How does a binder grip a surface of loops and polar side chains, when water is already a good partner for them? That is the problem this site on an exonuclease domain-containing protein from Ligilactobacillus saerimneri poses for a nanobody.

Target sequence: MSHAQMKREQGIGLAEVEQTGLGEVNNAKLNQLLYQLRTQKRHQAQTVMSEQTAAKVLSQPVPAPQPEVTSLVELRQVLNSTAQILILDLEFYGGKGTRVAQLAGQVYGSHERFNYLVFAPEAMTDAQQLKFLKETNLPYLDATKLDLTAVIERVNQFMHRQQIDYILSYDNHLDWRILNEEAKRYHWTPDQCFWKKPQDLDLEAILRQDALAGKTGISLQSLVGLLGINRELPFHQAQNDVTYMARVLQYYAHNINEEII

Starting nanobody: EVQLVESGGGLVQPGGSLRLSCAASGFTFRFYAMSWVRQAPGKGLEWVADIRGVMGSTYYVDSVKGRFTISRDNAKKSLYLQMNSLRAEDTAVYYCARLKNKDPDSREFDHRGQGTLVTVSS

In silico complex, binder last:
């Protein structure tokens, strides 16, 4: 699920989650789907490069360093190790300039979690401010205590306490860009920038890379559906997307075996 | 197979320094938190220090803070313990150990090496 899609919907969407049973996840289906995607992507990558494409590749600048974890096998190894993983998702206010509206996170394999809604009246319309106060059930004075700098401090404290090694997210390039702009705007020191110290795990990128280097990714919503995970929680709310990512990781860590080829 | 092989122990005078090494193999070293533990003669195992694999955060038992430094080299799959200002009570067999659980307060180990003897005496 892209953040540009969430931006077009504007504002914080909150829905009460009805308790539903989880759908059965078929490990064999996931392995087959991921194998088929990998095989299709490998076959496409083996296609003979056109003369124009070859010249374009040769003239390109040196690529940025590759992420440390680039395969589903390596991801499974990290999930089953002692590494501490924070599953993180952000939501944004639309309008003039994209601004952080929500940060939610959960430590993989733990009940430790957070969900912060950000009160940023300088970036919010009057309607957005009223919606925030209604949805948080906070009076205005208390809401001002949840500005982004205060939220960032609480997340930093959480990450220190939990000894986080990795931040895991789904298609996160926009998230880091927006957080970096906020850091410039508020003149945060490097120590305040919680996202810059841990290593990055982009689940969407890992899935796309491991299933051949194609141009089409898979949305979190589609992945959850393919795994048979019950879709009872509304998408596009940070805490629910974190929960779905945790469910996906649980199935992958325990139910997706390495293929024997 | 997971293997941890310690080295660098020996005899040293009080106030001296010694550097222990541990070579790791058979697992993805950078993904695991590692520890030094020690066993003094006739005593149980005592945790000495931890280091995280990715962030490199370090933790020490109070009796060694400021004197010992745990470190790692993930490219060489090696764990180290620099021991300075050694005291007689530091005399022990020192073991390199791999932490079992993600909970940082759970000091359970699933593998350890054969150990290396450190003797601090005049």
């Amino acid at each position: 699920m892209s953040h540009a899609q969430m931006k077009r919907e504007q504002g914080i969407g909150l829905a009460e989650v009805e308790q539903t049973g989880l759908g059965e996840v078929n490990n064999a289906k996931l392995n087959q789907l991921l194998y088929q995607l990998r095989t299709q992507k490998r076959h496409q990558a083996q296609t003979v490069m056109s003369e124009q494409t070859a010249a374009k590749v040769l003239s390109q600048p040196v690529p940025a360093p590759q992420p440390e974890v680039t395969s589903l096998v390596e991801l499974r190894q990290v999930l089953n190790s002692t590494a501490q993983i924070l599953i993180l998702d952000l939501e944004f206010y639309g309008g003039k300039g994209t601004r952080v509206a929500q940060l939610a996170g959960q430590v993989y394999g733990s009940h430790e979690r957070f969900n912060y809604l950000v009160f940023a009246p300088e970036a919010m319309t009057d309607a957005q401010q009223l919606k925030f106060l209604k949805e948080t059930n906070l009076p205005y004075l208390d809401a001002t205590k949840l500005d982004l700098t205060a939220v960032i401090e609480r997340v930093n404290q959480f990450m220190h306490r939990q000894q986080i090694d990795y931040i895991l997210s789904y298609d996160n390039h926009l998230d880091w860009r927006i957080l970096n702009e906020e850091a410039k705007r508020y003149h945060w020191t490097p120590d305040q920038c919680f996202w810059k110290k841990p290593q990055d795990l982009d689940l969407e990128a890992i899935l796309r890379q491991d299933a051949l280097a194609g141009k089409t990714g898979i949305s979190l919503q589609s992945l959850v559906g393919l795994l048979g995970i019950n879709r009872e929680l509304p998408f596009h709310q940070a805490q629910n997307d974190v929960t779905y990512m945790a469910r996906v990781l649980q199935y992958y860590a325990h139910n997706i075996n390495e293929e024997i080829i | 197979e997971v293997q941890l092989v310690e080295s660098g122990g020996g005899l040293v005078q009080p106030g001296g320094s010694l550097r222990l090494s541990c070579a790791a193999s058979g697992f993805t070293f950078r993904f695991y938190a590692m520890s030094w533990v020690r066993q003094a003669p006739g005593k149980g195992l005592e945790w000495v220090a931890d280091i995280r694999g990715v962030m490199g955060s370090t933790y020490y038992v109070d009796s060694v803070k400021g004197r010992f430094t745990i470190s790692r080299d993930n490219a060489k799959k090696s764990l180290y313990l620099q021991m300075n200002s050694l005291r007689a009570e530091d005399t022990a067999v020192y073991y390199c150990a791999r932490l079992k659980n993600k909970d940082p307060d759970s000091r359970e180990f699933d593998h350890r090496g054969q150990g290396t003897l450190v003797t601090v005496s005049s």

Every structure, gain, loss and neutral effect here is computed rather than measured. Numbering runs sequentially along each chain, not by an antibody scheme. Each design mutates the template, the best nanobody so far.

## Design 1: R30V+Y32N

Problem: In CDR1, R30 forms a salt bridge with target E68, and Y32 rests against target S81. What does R30V+Y32N do?

Solution: Predicted binding is greatly reduced, and the start remains the template. No reliable binding mode emerges. Losing the charge pair, the ring or both may be responsible.

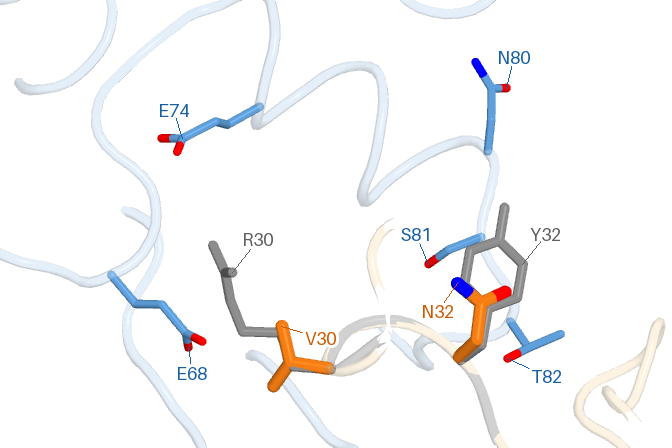
R30V+Y32N overlaid on the template's pose near target E68, E74, N80, S81 and T82, with old side chains gray, new ones orange and target residues blue. In every panel, a dashed line is a polar contact in that particular model; a bond that most other predictions lack is treated as absent in the text.

## Design 2: R52K

Problem: R52 in CDR2 hydrogen-bonds to the target's T82 backbone and pairs with its D165. Can lysine substitute?

Solution: The swap reduces predicted binding. K52 keeps the salt bridge but bonds to the target's Q163 backbone instead, while binder F31 and K102 lose contacts. Charge alone apparently cannot replace arginine's forked hydrogen-bonding group.

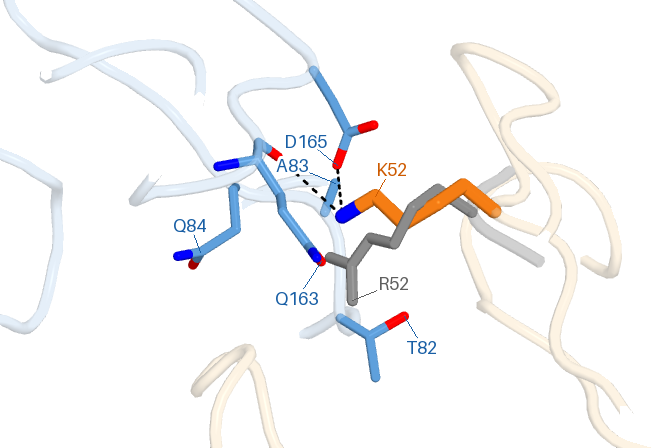
R52K beside target T82, Q163 and D165.

## Design 3: L99R

Problem: L99 in CDR3 only grazes target T82. What happens with arginine there?

Solution: Predicted binding is improved, and L99R joins the template. R99 is just as peripheral, so the contacts do not explain the gain.

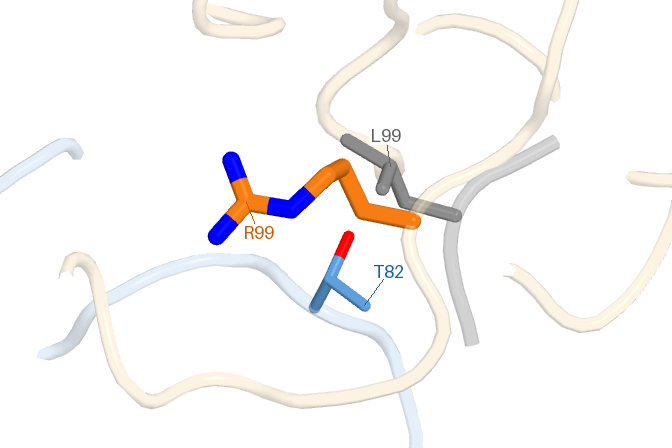
L99R near target T82.

## Design 4: F31Y+M55T

Problem: F31 in CDR1 lies against target Q77 and V78, its backbone bonding to target S81 and A83. M55 in CDR2 contacts target D165, K197 and P198. How does F31Y+M55T fare?

Solution: The pair improves predicted binding and is carried forward. Both positions keep their contacts, while binder V54 and S57 gain hydrogen bonds to target D165 and K197, and binder Y59 meets target H160. Smaller threonine may let CDR2 settle closer, but neither mutation is tested alone.

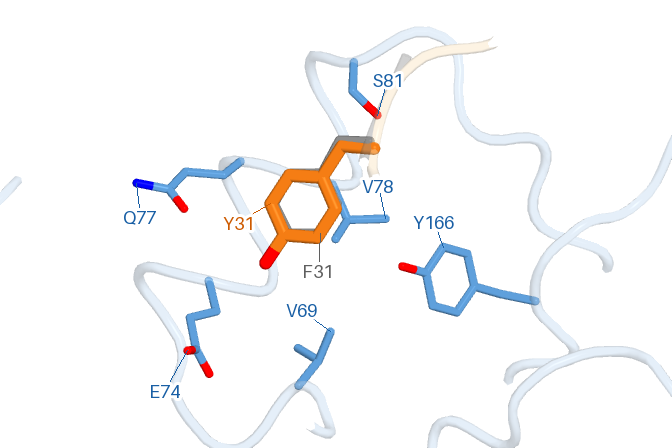
F31Y among target Q77, V78 and S81.

## Design 5: Y32Q+T55R

Problem: Y32 leans on target S81 and T82, and T55 on target D165, K197 and P198. What follows from Y32Q+T55R?

Solution: Predicted binding is sharply reduced, with no dependable placement of the nanobody. Ring loss could matter, as could a positive charge beside target K197.

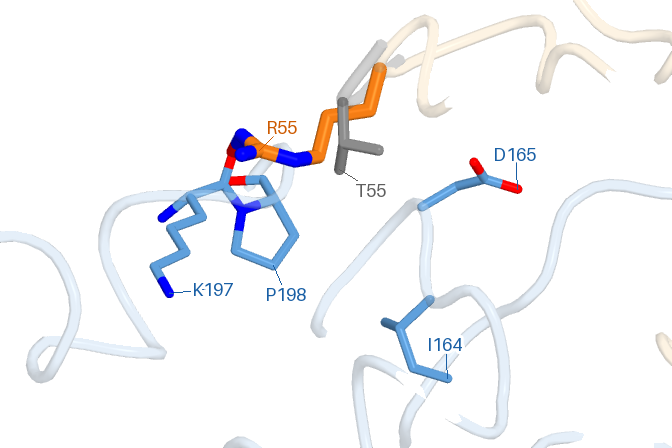
T55R near target D165, K197 and P198.

## Design 6: K102Q

Problem: K102 in CDR3 donates hydrogen bonds to the target backbone at L79, S81 and A83, and touches target T82 and Y108. Can glutamine do this job?

Solution: There is a large reduction in predicted binding. Q102 bonds to the target's Y108 backbone but abandons that cluster. Lysine's charged tip probably suits converging carbonyl oxygens better than a shorter, neutral amide does.

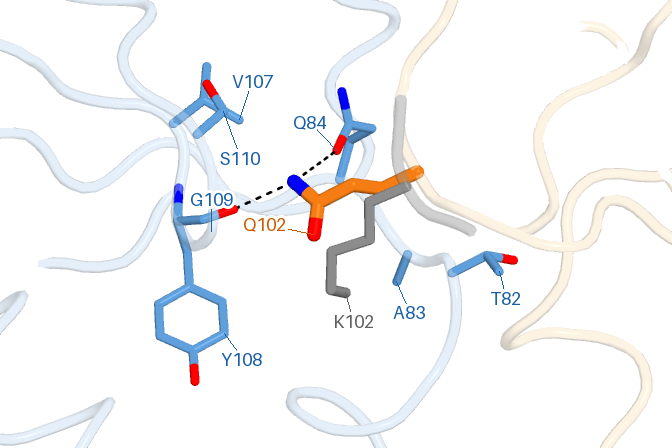
K102Q with target T82, A83, Q84 and Y108.

## Design 7: G53L+Y59L

Problem: In CDR2, G53 skims target Q66 and D165, while Y59 contacts target H160 and Q163, bonding to the former's backbone. How does G53L+Y59L compare?

Solution: Predicted binding is strongly reduced. L53 presses against target A83 and D165, L59 hardly reaches target Q163, and binder Y31 loses its backbone bond to target A83. Added bulk at 53 may displace neighbors, though the ring loss could contribute.

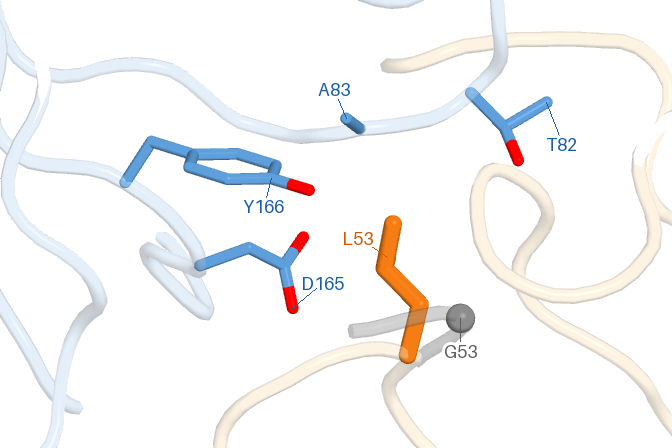
G53L beside target A83 and D165.

## Design 8: N101Y

Problem: N101 in CDR3 makes only glancing contact with target T82. Does tyrosine change anything?

Solution: Predicted binding is essentially unchanged, so the template keeps N101. Y101 also just brushes target T82, suggesting that the ring finds little to grip.

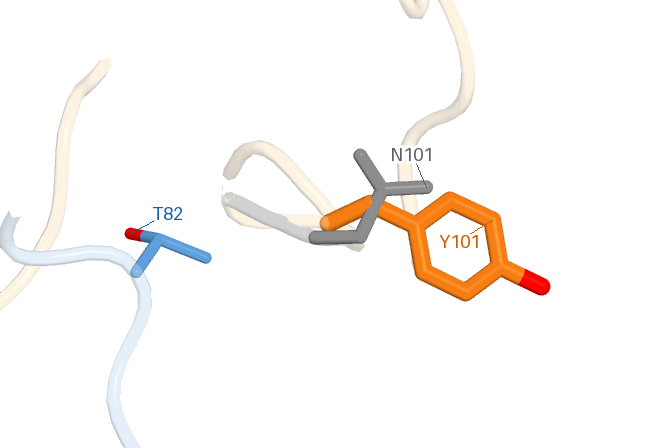
N101Y near target T82.

## Design 9: P104R

Problem: P104 in CDR3 nestles against target Q162 and Q163. What does a long, flexible arginine bring?

Solution: It reduces predicted binding. R104 retains only the contact with target Q163, and binder S57, Y59 and K102 lose interactions. Proline's rigidity may help hold the loop in shape.

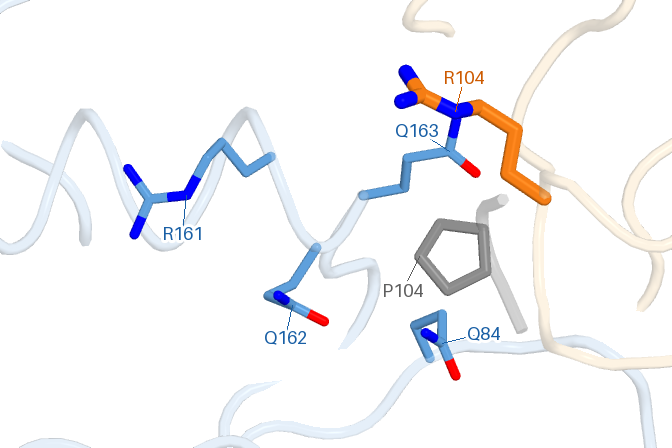
P104R with target Q162 and Q163.

## Design 10: T55D+Y59I

Problem: T55 sits against target D165, K197 and P198, and Y59 against target H160 and Q163. What comes of T55D+Y59I?

Solution: Predicted binding is much reduced. D55 puts negative charge next to target D165, and I59 makes no lasting contact. Repulsion is a plausible cause, although the mutations are not separated.

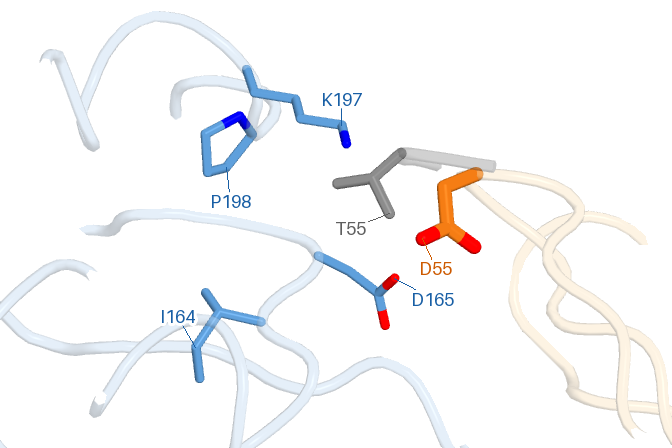
T55D near target D165 and K197.

## Design 11: G53K

Problem: G53 lies close to target Q66 and the acidic D165, scarcely touching either. How does lysine fare here?

Solution: Predicted binding is severely reduced, and no convincing complex forms. A potential salt bridge seems not to compensate for losing glycine's small size or backbone freedom, which also fits the leucine variant.

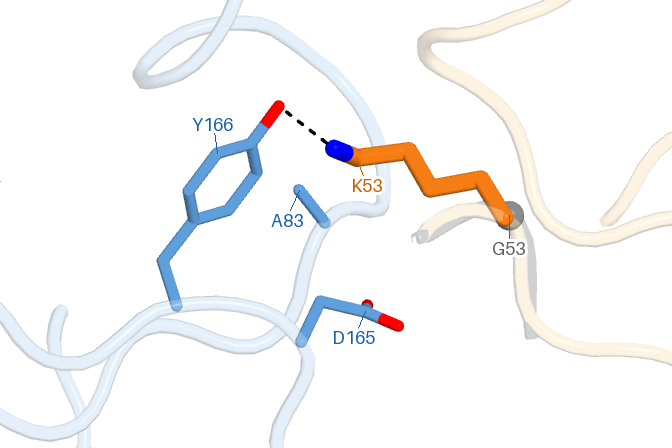
G53K with target A83, D165 and Y166.

## Design 12: R52H

Problem: In the current template, R52 hydrogen-bonds to target T82 and Q163 and forms a salt bridge with target D165. Can histidine stand in?

Solution: With histidine, predicted binding is reduced. H52 hydrogen-bonds to target Q163 and D165 but loses the salt bridge and the bonds to target backbone. Together with R52K, this suggests that charge, reach and shape all count.

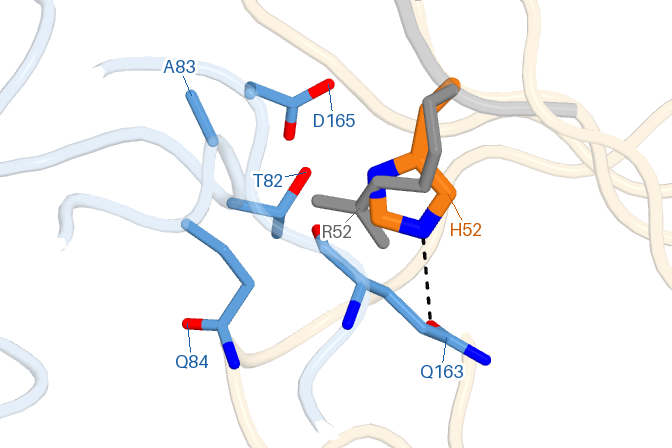
R52H beside target T82, Q163 and D165.

## Design 13: Y32S+K100N

Problem: Y32 covers target S81 and T82, while K100 in CDR3 barely meets the latter. What is the effect of Y32S+K100N?

Solution: Predicted binding is heavily reduced, leaving the nanobody's position uncertain. Every design replacing Y32 behaves this way, which implicates its ring, though each carries a second mutation.

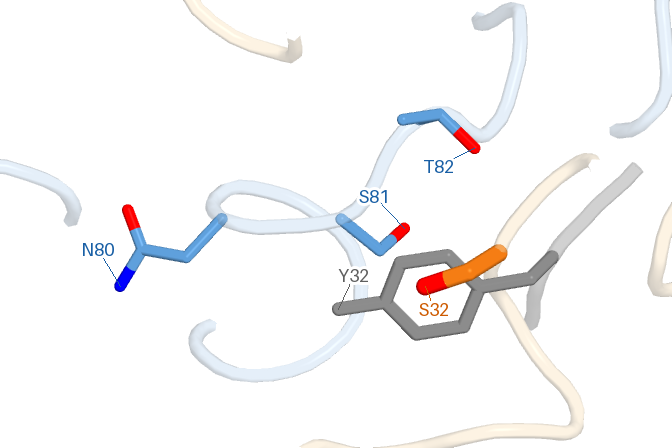
Y32S near target N80, S81 and T82.

## Design 14: Y31F+Y59V

Problem: Y31 contacts target Q77 and V78, and Y59 target H160 and Q163. Where does Y31F+Y59V leave things?

Solution: Predicted binding is about unchanged, and the template stays. F31 adds target V69, V59 only grazes target Q163, and binder R30 gains a salt bridge to target E74. Unless the effects cancel, neither tyrosine is essential, pointing toward G53L and T55D in the earlier paired losses.

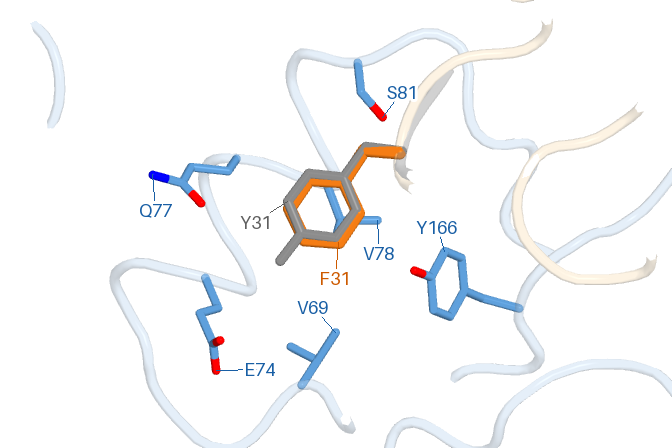
Y31F among target V69, E74, Q77 and V78.

## Design 15: A33V

Problem: A33 in CDR1 hydrogen-bonds through its backbone to target T82. What does a larger, branched valine do?

Solution: Predicted binding is improved, and A33V is kept. V33 preserves the bond and adds packing against target T82, while binder K102 gains contact with target S81. The snugger fit probably outweighs some lost CDR2 contacts.

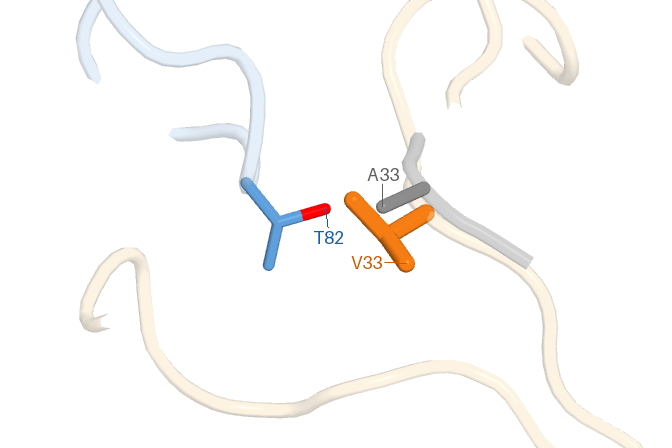
A33V beside target T82.

## What this target wants

The best design is F31Y+A33V+M55T+L99R, with predicted binding greatly improved over the start.

Final sequence: EVQLVESGGGLVQPGGSLRLSCAASGFTFRYYVMSWVRQAPGKGLEWVADIRGVTGSTYYVDSVKGRFTISRDNAKKSLYLQMNSLRAEDTAVYYCARRKNKDPDSREFDHRGQGTLVTVSS

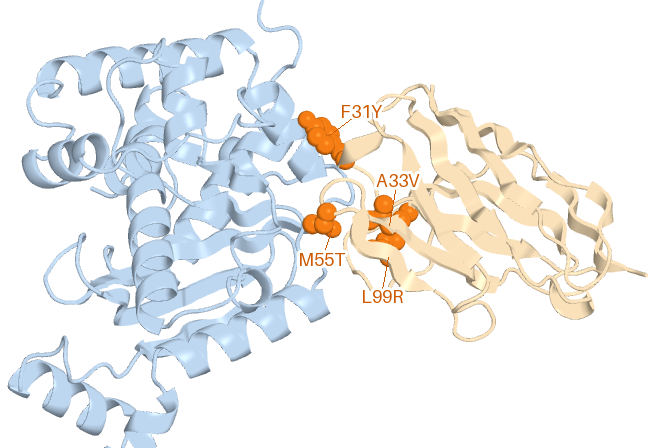
The final complex, with the target pale blue, the binder pale orange and side chains that differ from the start as orange spheres.

The predictions favor a binder that surrounds the target's S81–A83 loop: an aromatic residue at binder position 31, probably tyrosine at 32, valine at 33, and lysine at 102 to engage backbone oxygens. Arginine at binder 52 links that loop to target Q163 and D165, with proline at binder 104 alongside.

Elsewhere on the binder, they favor glycine at 53 and, for unclear reasons, arginine at 99. Arginine at 30, facing target E68, and compact, neutral threonine at 55 have support only from paired mutations. Position 101 and perhaps 59 are more tolerant. The changes to avoid are bulk at 53, the tested replacements for R52, K102 and P104 and, less certainly, charge at 55 or loss of the ring at 32.